An isoleucine beside a proline, on a surface loop, is the landmark of this site on the U-box domain of CHIP, an E3 ubiquitin-protein ligase from Arabidopsis thaliana. Facing it is a helical minibinder of 70 residues. Every structure and outcome here is computed, and none has been tested at the bench.

The target: EVPDYLCCNITLEIFRDPVISPSGVTYERAAILEHLKKVGKFDPITREKIDPANLVPNLAIKEAVAAYLEKHVWA

The starting binder: SLAREIFIFAGMIDYFMEYGITPRQARRLRRRIERALREARRRGDRRAARAARGLLRAHRRLVAVSEANN

The predicted pose of the binder on its target:
């Protein structure tokens, strides 16, 4: 079972390209960009305004996912 | 932290109430809330435990709405 902190808060699937919002919530890049394009330029969870240019890669989570996958698909 | 997780779960429930949730997503969200409740109880954090129980009630409503809209 994949740890919760390795999964996107709106897709609930393991991160492949995690980005952190100015509110400090991490999302899958494709999911948050789709939300900003089709729904509105606000954080889907905190409702704070988001400029897509201010989404920043969450490299710590990306690295943690890579380590988790290496451990669990090693065979 | 527990408080931050509970804040995020509340936002997720509000999000999914508006945009819909799949059965798989609902199960995964419920498990997250249940884990937070267990941790709150282990720490003796009564406010966090009360909040997590409230989120489980809200989650049941979310699932009921989702099933009615099928």
């Amino acid at each position: 079972e994949v740890p919760d902190y390795l999964c996107c808060n709106i897709t609930l699937e393991i991160f492949r390209d995690p980005v952190i919002s100015p509110s400090g919530v991490t999302y899958e890049r494709a999911a948050i960009l789709e939300h900003l394009k089709k729904v509105g330029k606000f954080d889907p969870i905190t409702r704070e305004k988001i400029d897509p240019a201010n989404l920043v890669p969450n490299l710590a989570i990306k690295e943690a996912v890579a380590a988790y996958l290496e451990k669990h698909v090693w065979a | 932290s527990l408080a931050r997780e509970i804040f995020i779960f509340a936002g997720m429930i509000d999000y999914f109430m508006e945009y819909g949730i799949t059965p798989r997503q609902a199960r995964r969200l419920r498990r997250r809330i249940e884990r937070a409740l267990r941790e709150a109880r282990r720490r003796g954090d009564r406010r966090a435990a009360r909040a997590a129980r409230g989120l489980l009630r809200a989650h049941r409503r979310l699932v009921a709405v989702s099933e009615a809209n099928n």

The binder's first helix lies across that pair, the target's P44 and I45, and across a second target loop carrying N9, I10 and L12. Its second helix faces the target's acidic E1, D4 and E13. Each round makes changes to the parent, meaning the best binder so far.

We begin with G11F and Q25S. G11, in helix 1, grazes the target's P44 and I45, while Q25, in helix 2, hydrogen-bonds to the target's T11 backbone and leans on L12. The predicted call on the pair: far worse. The model cannot place the variant with confidence. A phenyl ring may not fit where glycine sat, though the two changes cannot be separated here.

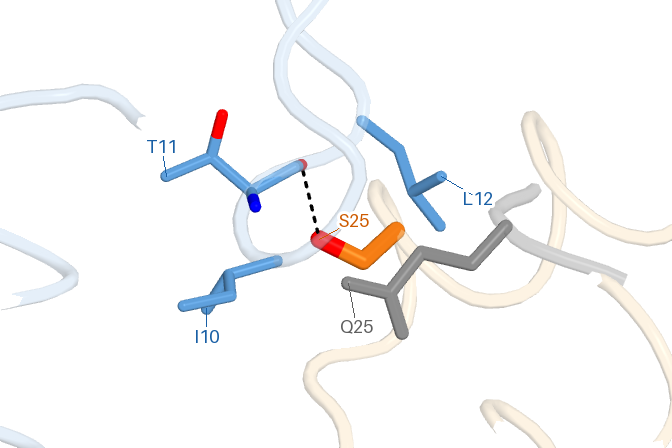
Q25S near target I10, T11 and L12, with the old side chain gray, the new one orange and target residues blue. In every panel, a dashed line is a polar contact in that particular model; the text counts only contacts that most of the models share.

Next comes F9Q, at a helix 1 position with no lasting hold on the target. Its predicted effect on binding, judged against the parent, is a large improvement, and this variant becomes the parent. Q9 makes no stable contact either. Elsewhere, binder I8 gains the target's N9, binder E5 nears the like-charged target D4, and binder R32 loses its salt bridge to D4 and its bonds to the target backbone. These shifts do not explain the gain; a polar residue may simply suit the binder's own fold.

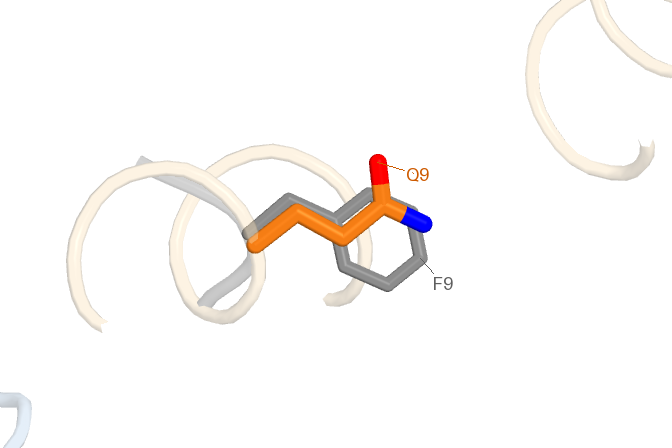
F9Q, with no target residue near enough to draw.

R32S and R35T replace two arginines in helix 2. R32 rests against the target's D4 and hydrogen-bonds to its N9, and R35 forms salt bridges with its E1 and D4. Given these changes, the model expects greatly diminished binding. No reliable complex emerges. Short, neutral side chains probably lack both the reach and the charge for this acidic patch.

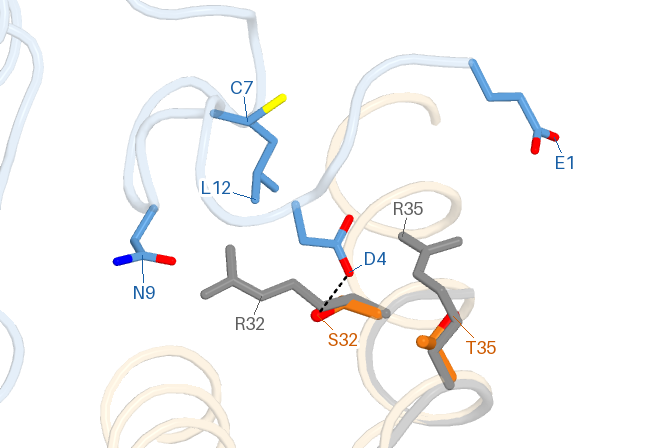
R32S and R35T beside target E1, D4, C7, N9 and L12.

Round four pairs M12N with L29M. M12, in helix 1, nestles among the target's N9, L12 and I45, while L29, in helix 2, only brushes that L12. The computed effect on binding is strongly negative, and the binder's placement becomes uncertain. A polar amide between nonpolar side chains is a plausible cause, although L29M may contribute.

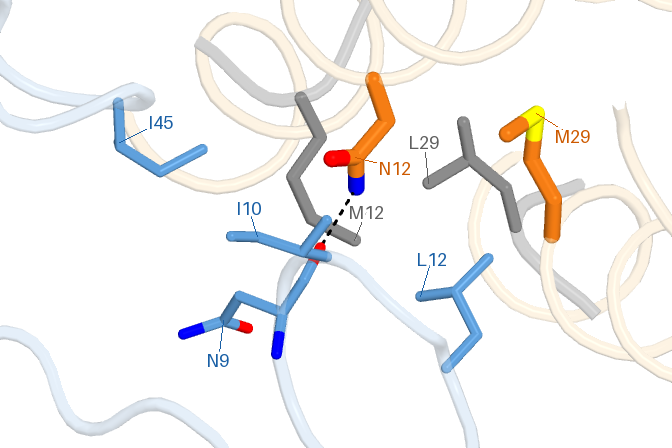
M12N and L29M with target N9, I10, L12 and I45.

Now take R4H and R24Y. R4, early in helix 1, hydrogen-bonds to the target's G24 backbone, and R24, in helix 2, pairs with the charge of target E13. The predicted call: about the same, so the parent stays. H4 lets go of the target, Y24 lies against E13, and binder I8 and Y15 pick up target V25 and H35, respectively. Either the arginines matter little or the new contacts compensate.

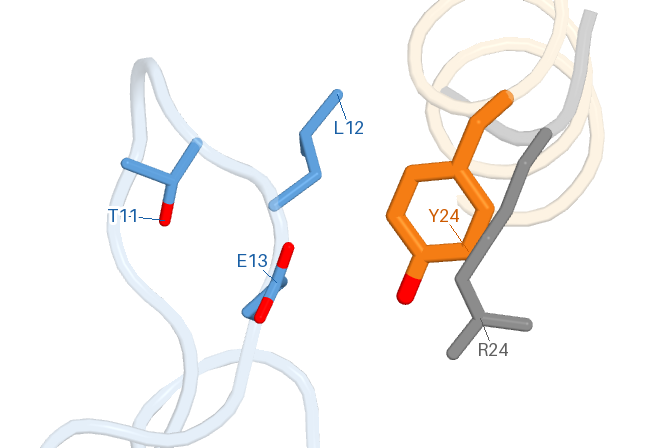
R24Y beside target T11, L12 and E13.

Q25N shortens the amide side chain that bonds to the target's T11 backbone and touches its L12. Judged against the parent, the modelled effect on binding is essentially neutral, and the change is not kept. N25 makes the same contacts, which suggests that either amide can serve. Meanwhile binder Y15 gains target H35, and binder F16 slips off target L12.

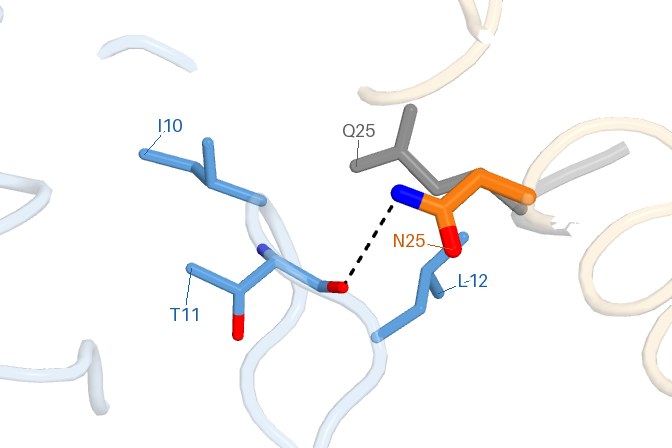
Q25N beside target I10, T11 and L12.

R4Y and Y15W both fall in helix 1, where R4 bonds to the target's G24 backbone and Y15 lies against its I10 and P44. Given this pair, the model expects diminished binding. Y4 only skims target G24 and V25, whereas W15 keeps the old contacts and adds packing and a hydrogen bond with target H35. Since R4's bond was lost earlier without evident cost, the contacts offer no clear explanation.

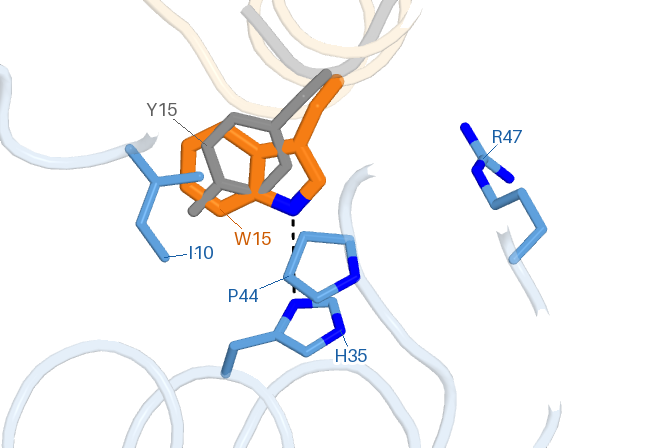
Y15W among target I10, H35, P44 and R47.

M12Y and R35N alter the methionine lodged among the target's N9, L12 and I45, and the arginine paired with its E1 and D4. The predicted effect on binding is strongly negative, with no trustworthy arrangement of the two chains. A rigid ring may crowd the space that methionine fills, the lost charge may matter, or both.

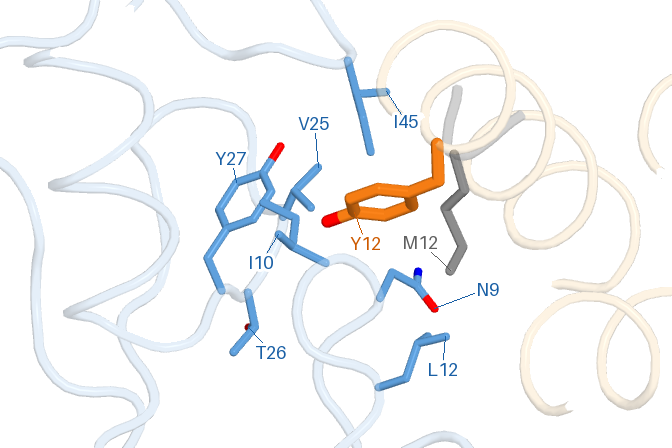
M12Y with nearby target residues, including N9, L12, Y27 and I45.

In round nine, D45L changes a binder loop and S66A changes helix 3. Neither original residue steadily touches the target. The predicted call: better, and both are carried forward. The new residues also stay off the target, but binder Y15 now rests against target H35 and hydrogen-bonds to it. The benefit is presumably indirect. Alanine favors helices, for instance, but neither change is tested alone.

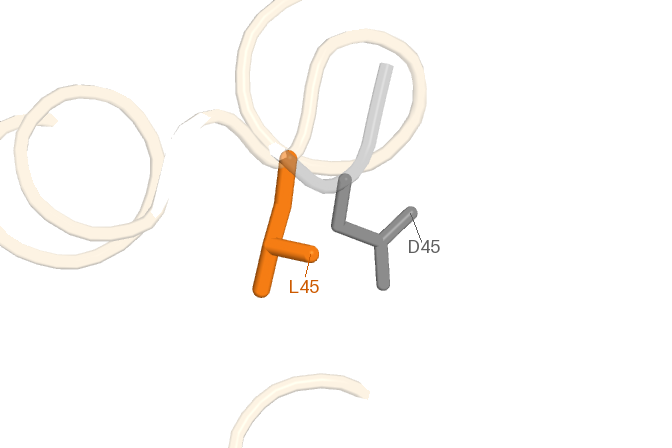
D45L, with no target residue within drawing range.

M12I comes next, together with E39F. M12 contacts the target's N9, L12 and I45, while E39, in helix 2, has no regular partner there. The computed effect on binding, relative to the parent, is a reduction. I12 keeps N9 and I45 but not L12, and F39 stays clear of the target. Binder Y15 loses target H35, and binder Q25 loses a bond to the target's I10 backbone. Either change could be responsible.

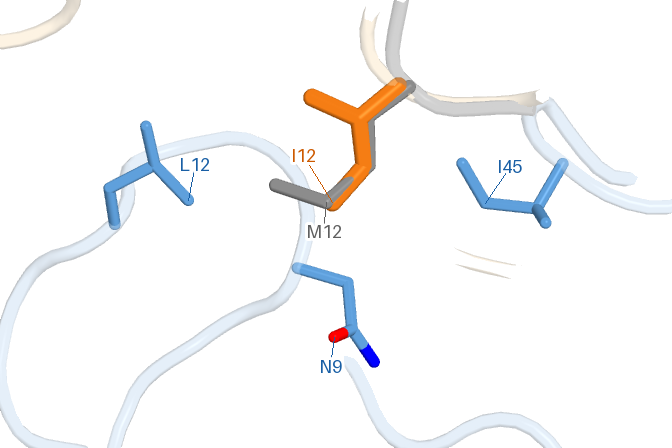
M12I beside target N9, L12 and I45.

The same M12I, again replacing the methionine amid target N9, L12 and I45, is now paired with I21V, in a binder loop without stable target contact. Given these, the model expects improved binding, and both enter the parent. I12 again touches N9 and I45, and V21 gains no partner. Binder F16 and Q25 lose packing with target I10 and L12, respectively, so contacts do not account for the gain. Notice that M12I appears in both a loss and a win, which suggests that its companions matter.

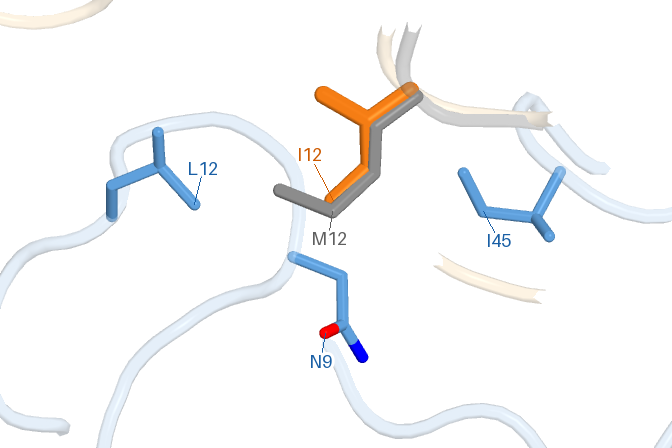
M12I in this variant, with target N9, L12 and I45.

Consider I12N with R32Y. I12 sits against the target's N9 and I45, and R32 lies along its D4 while bonding to N9. The modelled effect on binding is strongly negative, and no convincing complex forms. One change gives up a nonpolar contact and the other a long, positively charged hydrogen-bond donor, so either might be enough.

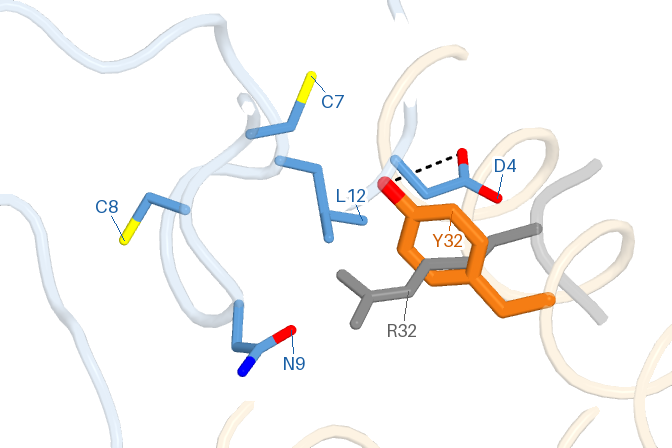
R32Y near target D4, C7, C8, N9 and L12.

G11W, on its own, replaces the glycine that lightly meets the target's P44 and I45. The predicted call: far worse. The model finds no dependable way to seat the binder. Glycine has no side chain, which probably lets helix 1 approach this loop more closely than an indole ring would allow.

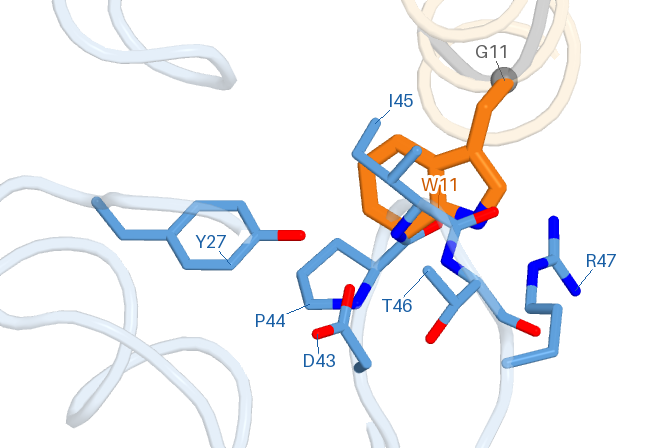
G11W laid onto the parent's pose, with target Y27 and D43 through R47.

I8M changes a helix 1 residue that now leans on the target's N9. Its expected effect on binding, judged against the parent, is a reduction. M8 reaches target I45 instead, while binder I12 moves from I45 to target I10. The longer side chain seems to displace its neighbor, so even a swap between nonpolar residues can upset the fit.

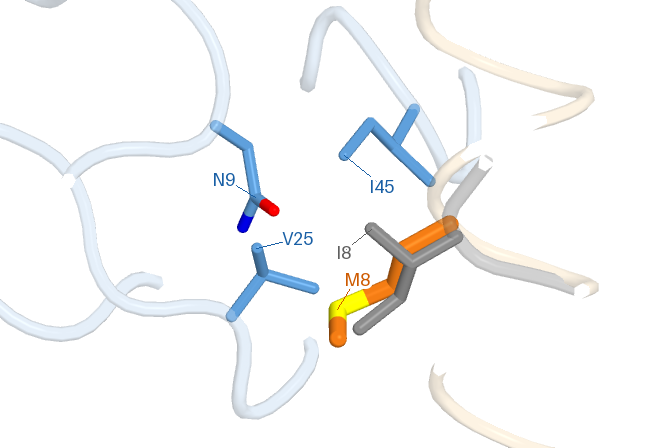
I8M with target N9, V25 and I45.

Round fifteen combines G11F with R28V. G11 skirts the target's P44 and I45, while R28, in helix 2, bonds to the target's L12 backbone and lies across L12 and E13. Given both, the model expects sharply diminished binding and cannot settle on a placement. Every variant with a ring at binder position 11 behaves this way, which points to crowding, though losing R28 may add to it.

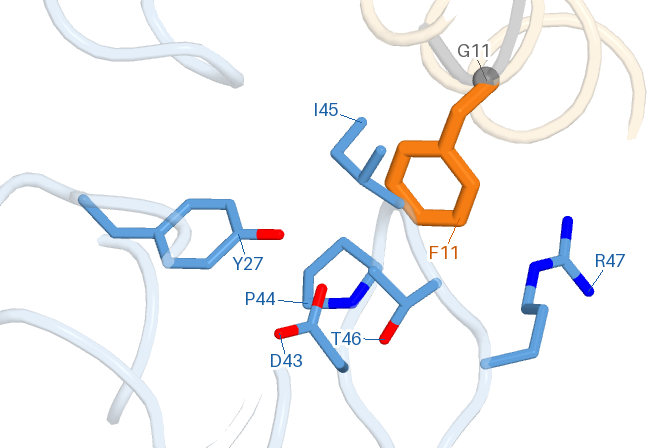
G11F overlaid on the parent's pose, with target Y27 and D43 through R47.

R35S and R41E both lie in helix 2. R35 bridges to the target's E1 and D4, whereas R41 has no consistent target contact. The predicted effect on binding is strongly negative. Neither new residue engages the target. The lost salt bridges are the likeliest cause, but reversing the charge at position 41 could also hurt.

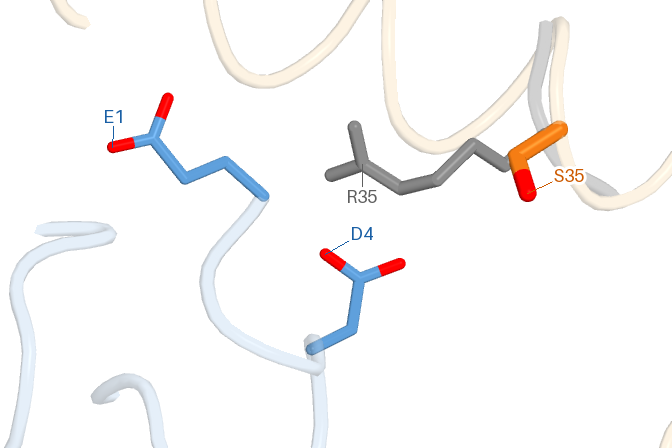
R35S opposite target E1 and D4.

R32N alone replaces the arginine that rests on the target's D4 and hydrogen-bonds to its N9. The computed call: far worse. No well-defined complex remains, and this time the loss belongs to position 32. Asparagine can donate hydrogen bonds too, so arginine's length, its charge or both probably matter.

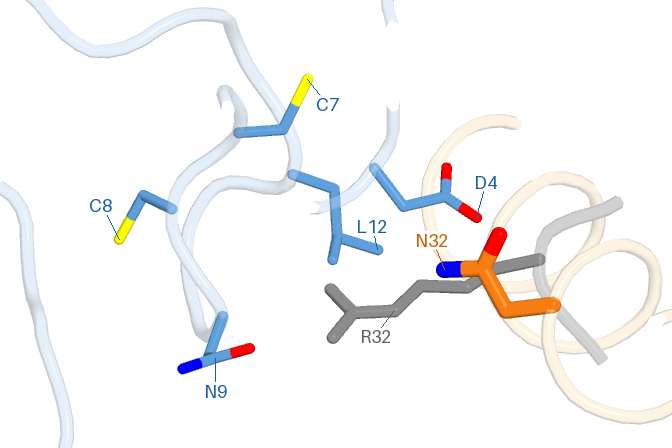
R32N near target D4, C7, C8, N9 and L12.

I12V removes one carbon from the side chain touching the target's N9 and I45. Against the parent, the predicted effect on binding is a reduction. V12 holds on to I45 but loses N9. Valine is still nonpolar and branched, but apparently too short to span the two target loops.

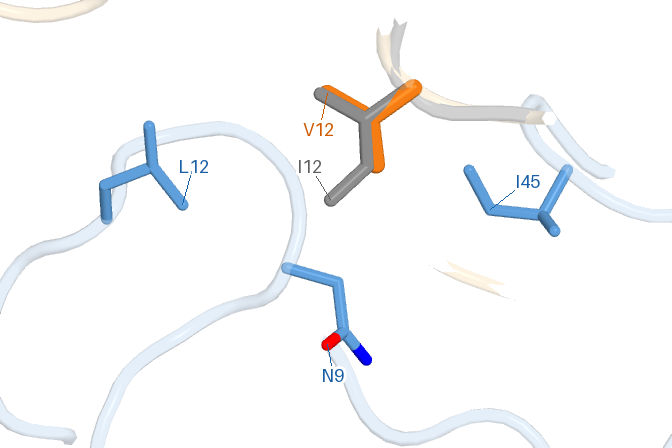
I12V beside target N9, L12 and I45.

The best design overall is therefore the one from round eleven. It carries F9Q, M12I, I21V, D45L and S66A, has a confidently modelled interface, and is predicted to bind far better than the start.

Its sequence: SLAREIFIQAGIIDYFMEYGVTPRQARRLRRRIERALREARRRGLRRAARAARGLLRAHRRLVAVAEANN

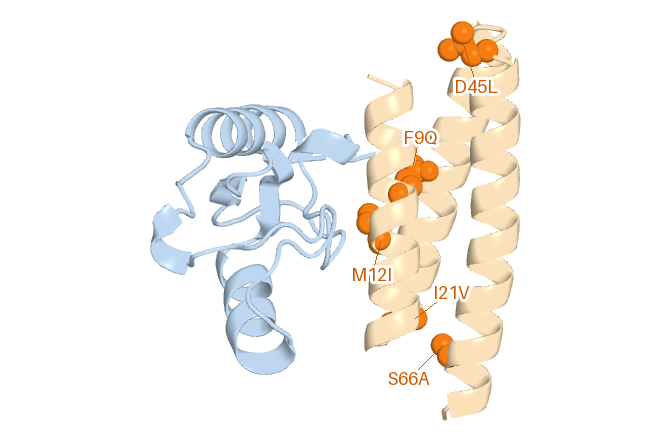
The final complex, with the target pale blue, the binder pale orange and side chains that differ from the start as orange spheres.

What does this target want from a binder? Along helix 1, the predictions favor a close nonpolar fit: glycine at position 11 opposite the target's P44 and I45, isoleucine at 8 against its N9, and isoleucine or methionine at 12 spanning N9 and I45. Binder F7, Y15, F16 and Y19 surround these with aromatic contacts, though none is tested alone. Along helix 2, the predictions favor arginines facing the target's acidic residues, most clearly at 32, probably at 35 and possibly at 28. Positions 4 and 24 appear more forgiving, and 25 accepts either amide.

The predictions argue against aromatic rings at binder position 11, methionine at 8, valine at 12 and, less certainly, asparagine or tyrosine there, as well as short neutral replacements for the arginines at 32 and 35. They also reward attention beyond the interface, since most of the retained changes, including the polar glutamine at 9, sit where the binder makes no lasting contact with the target.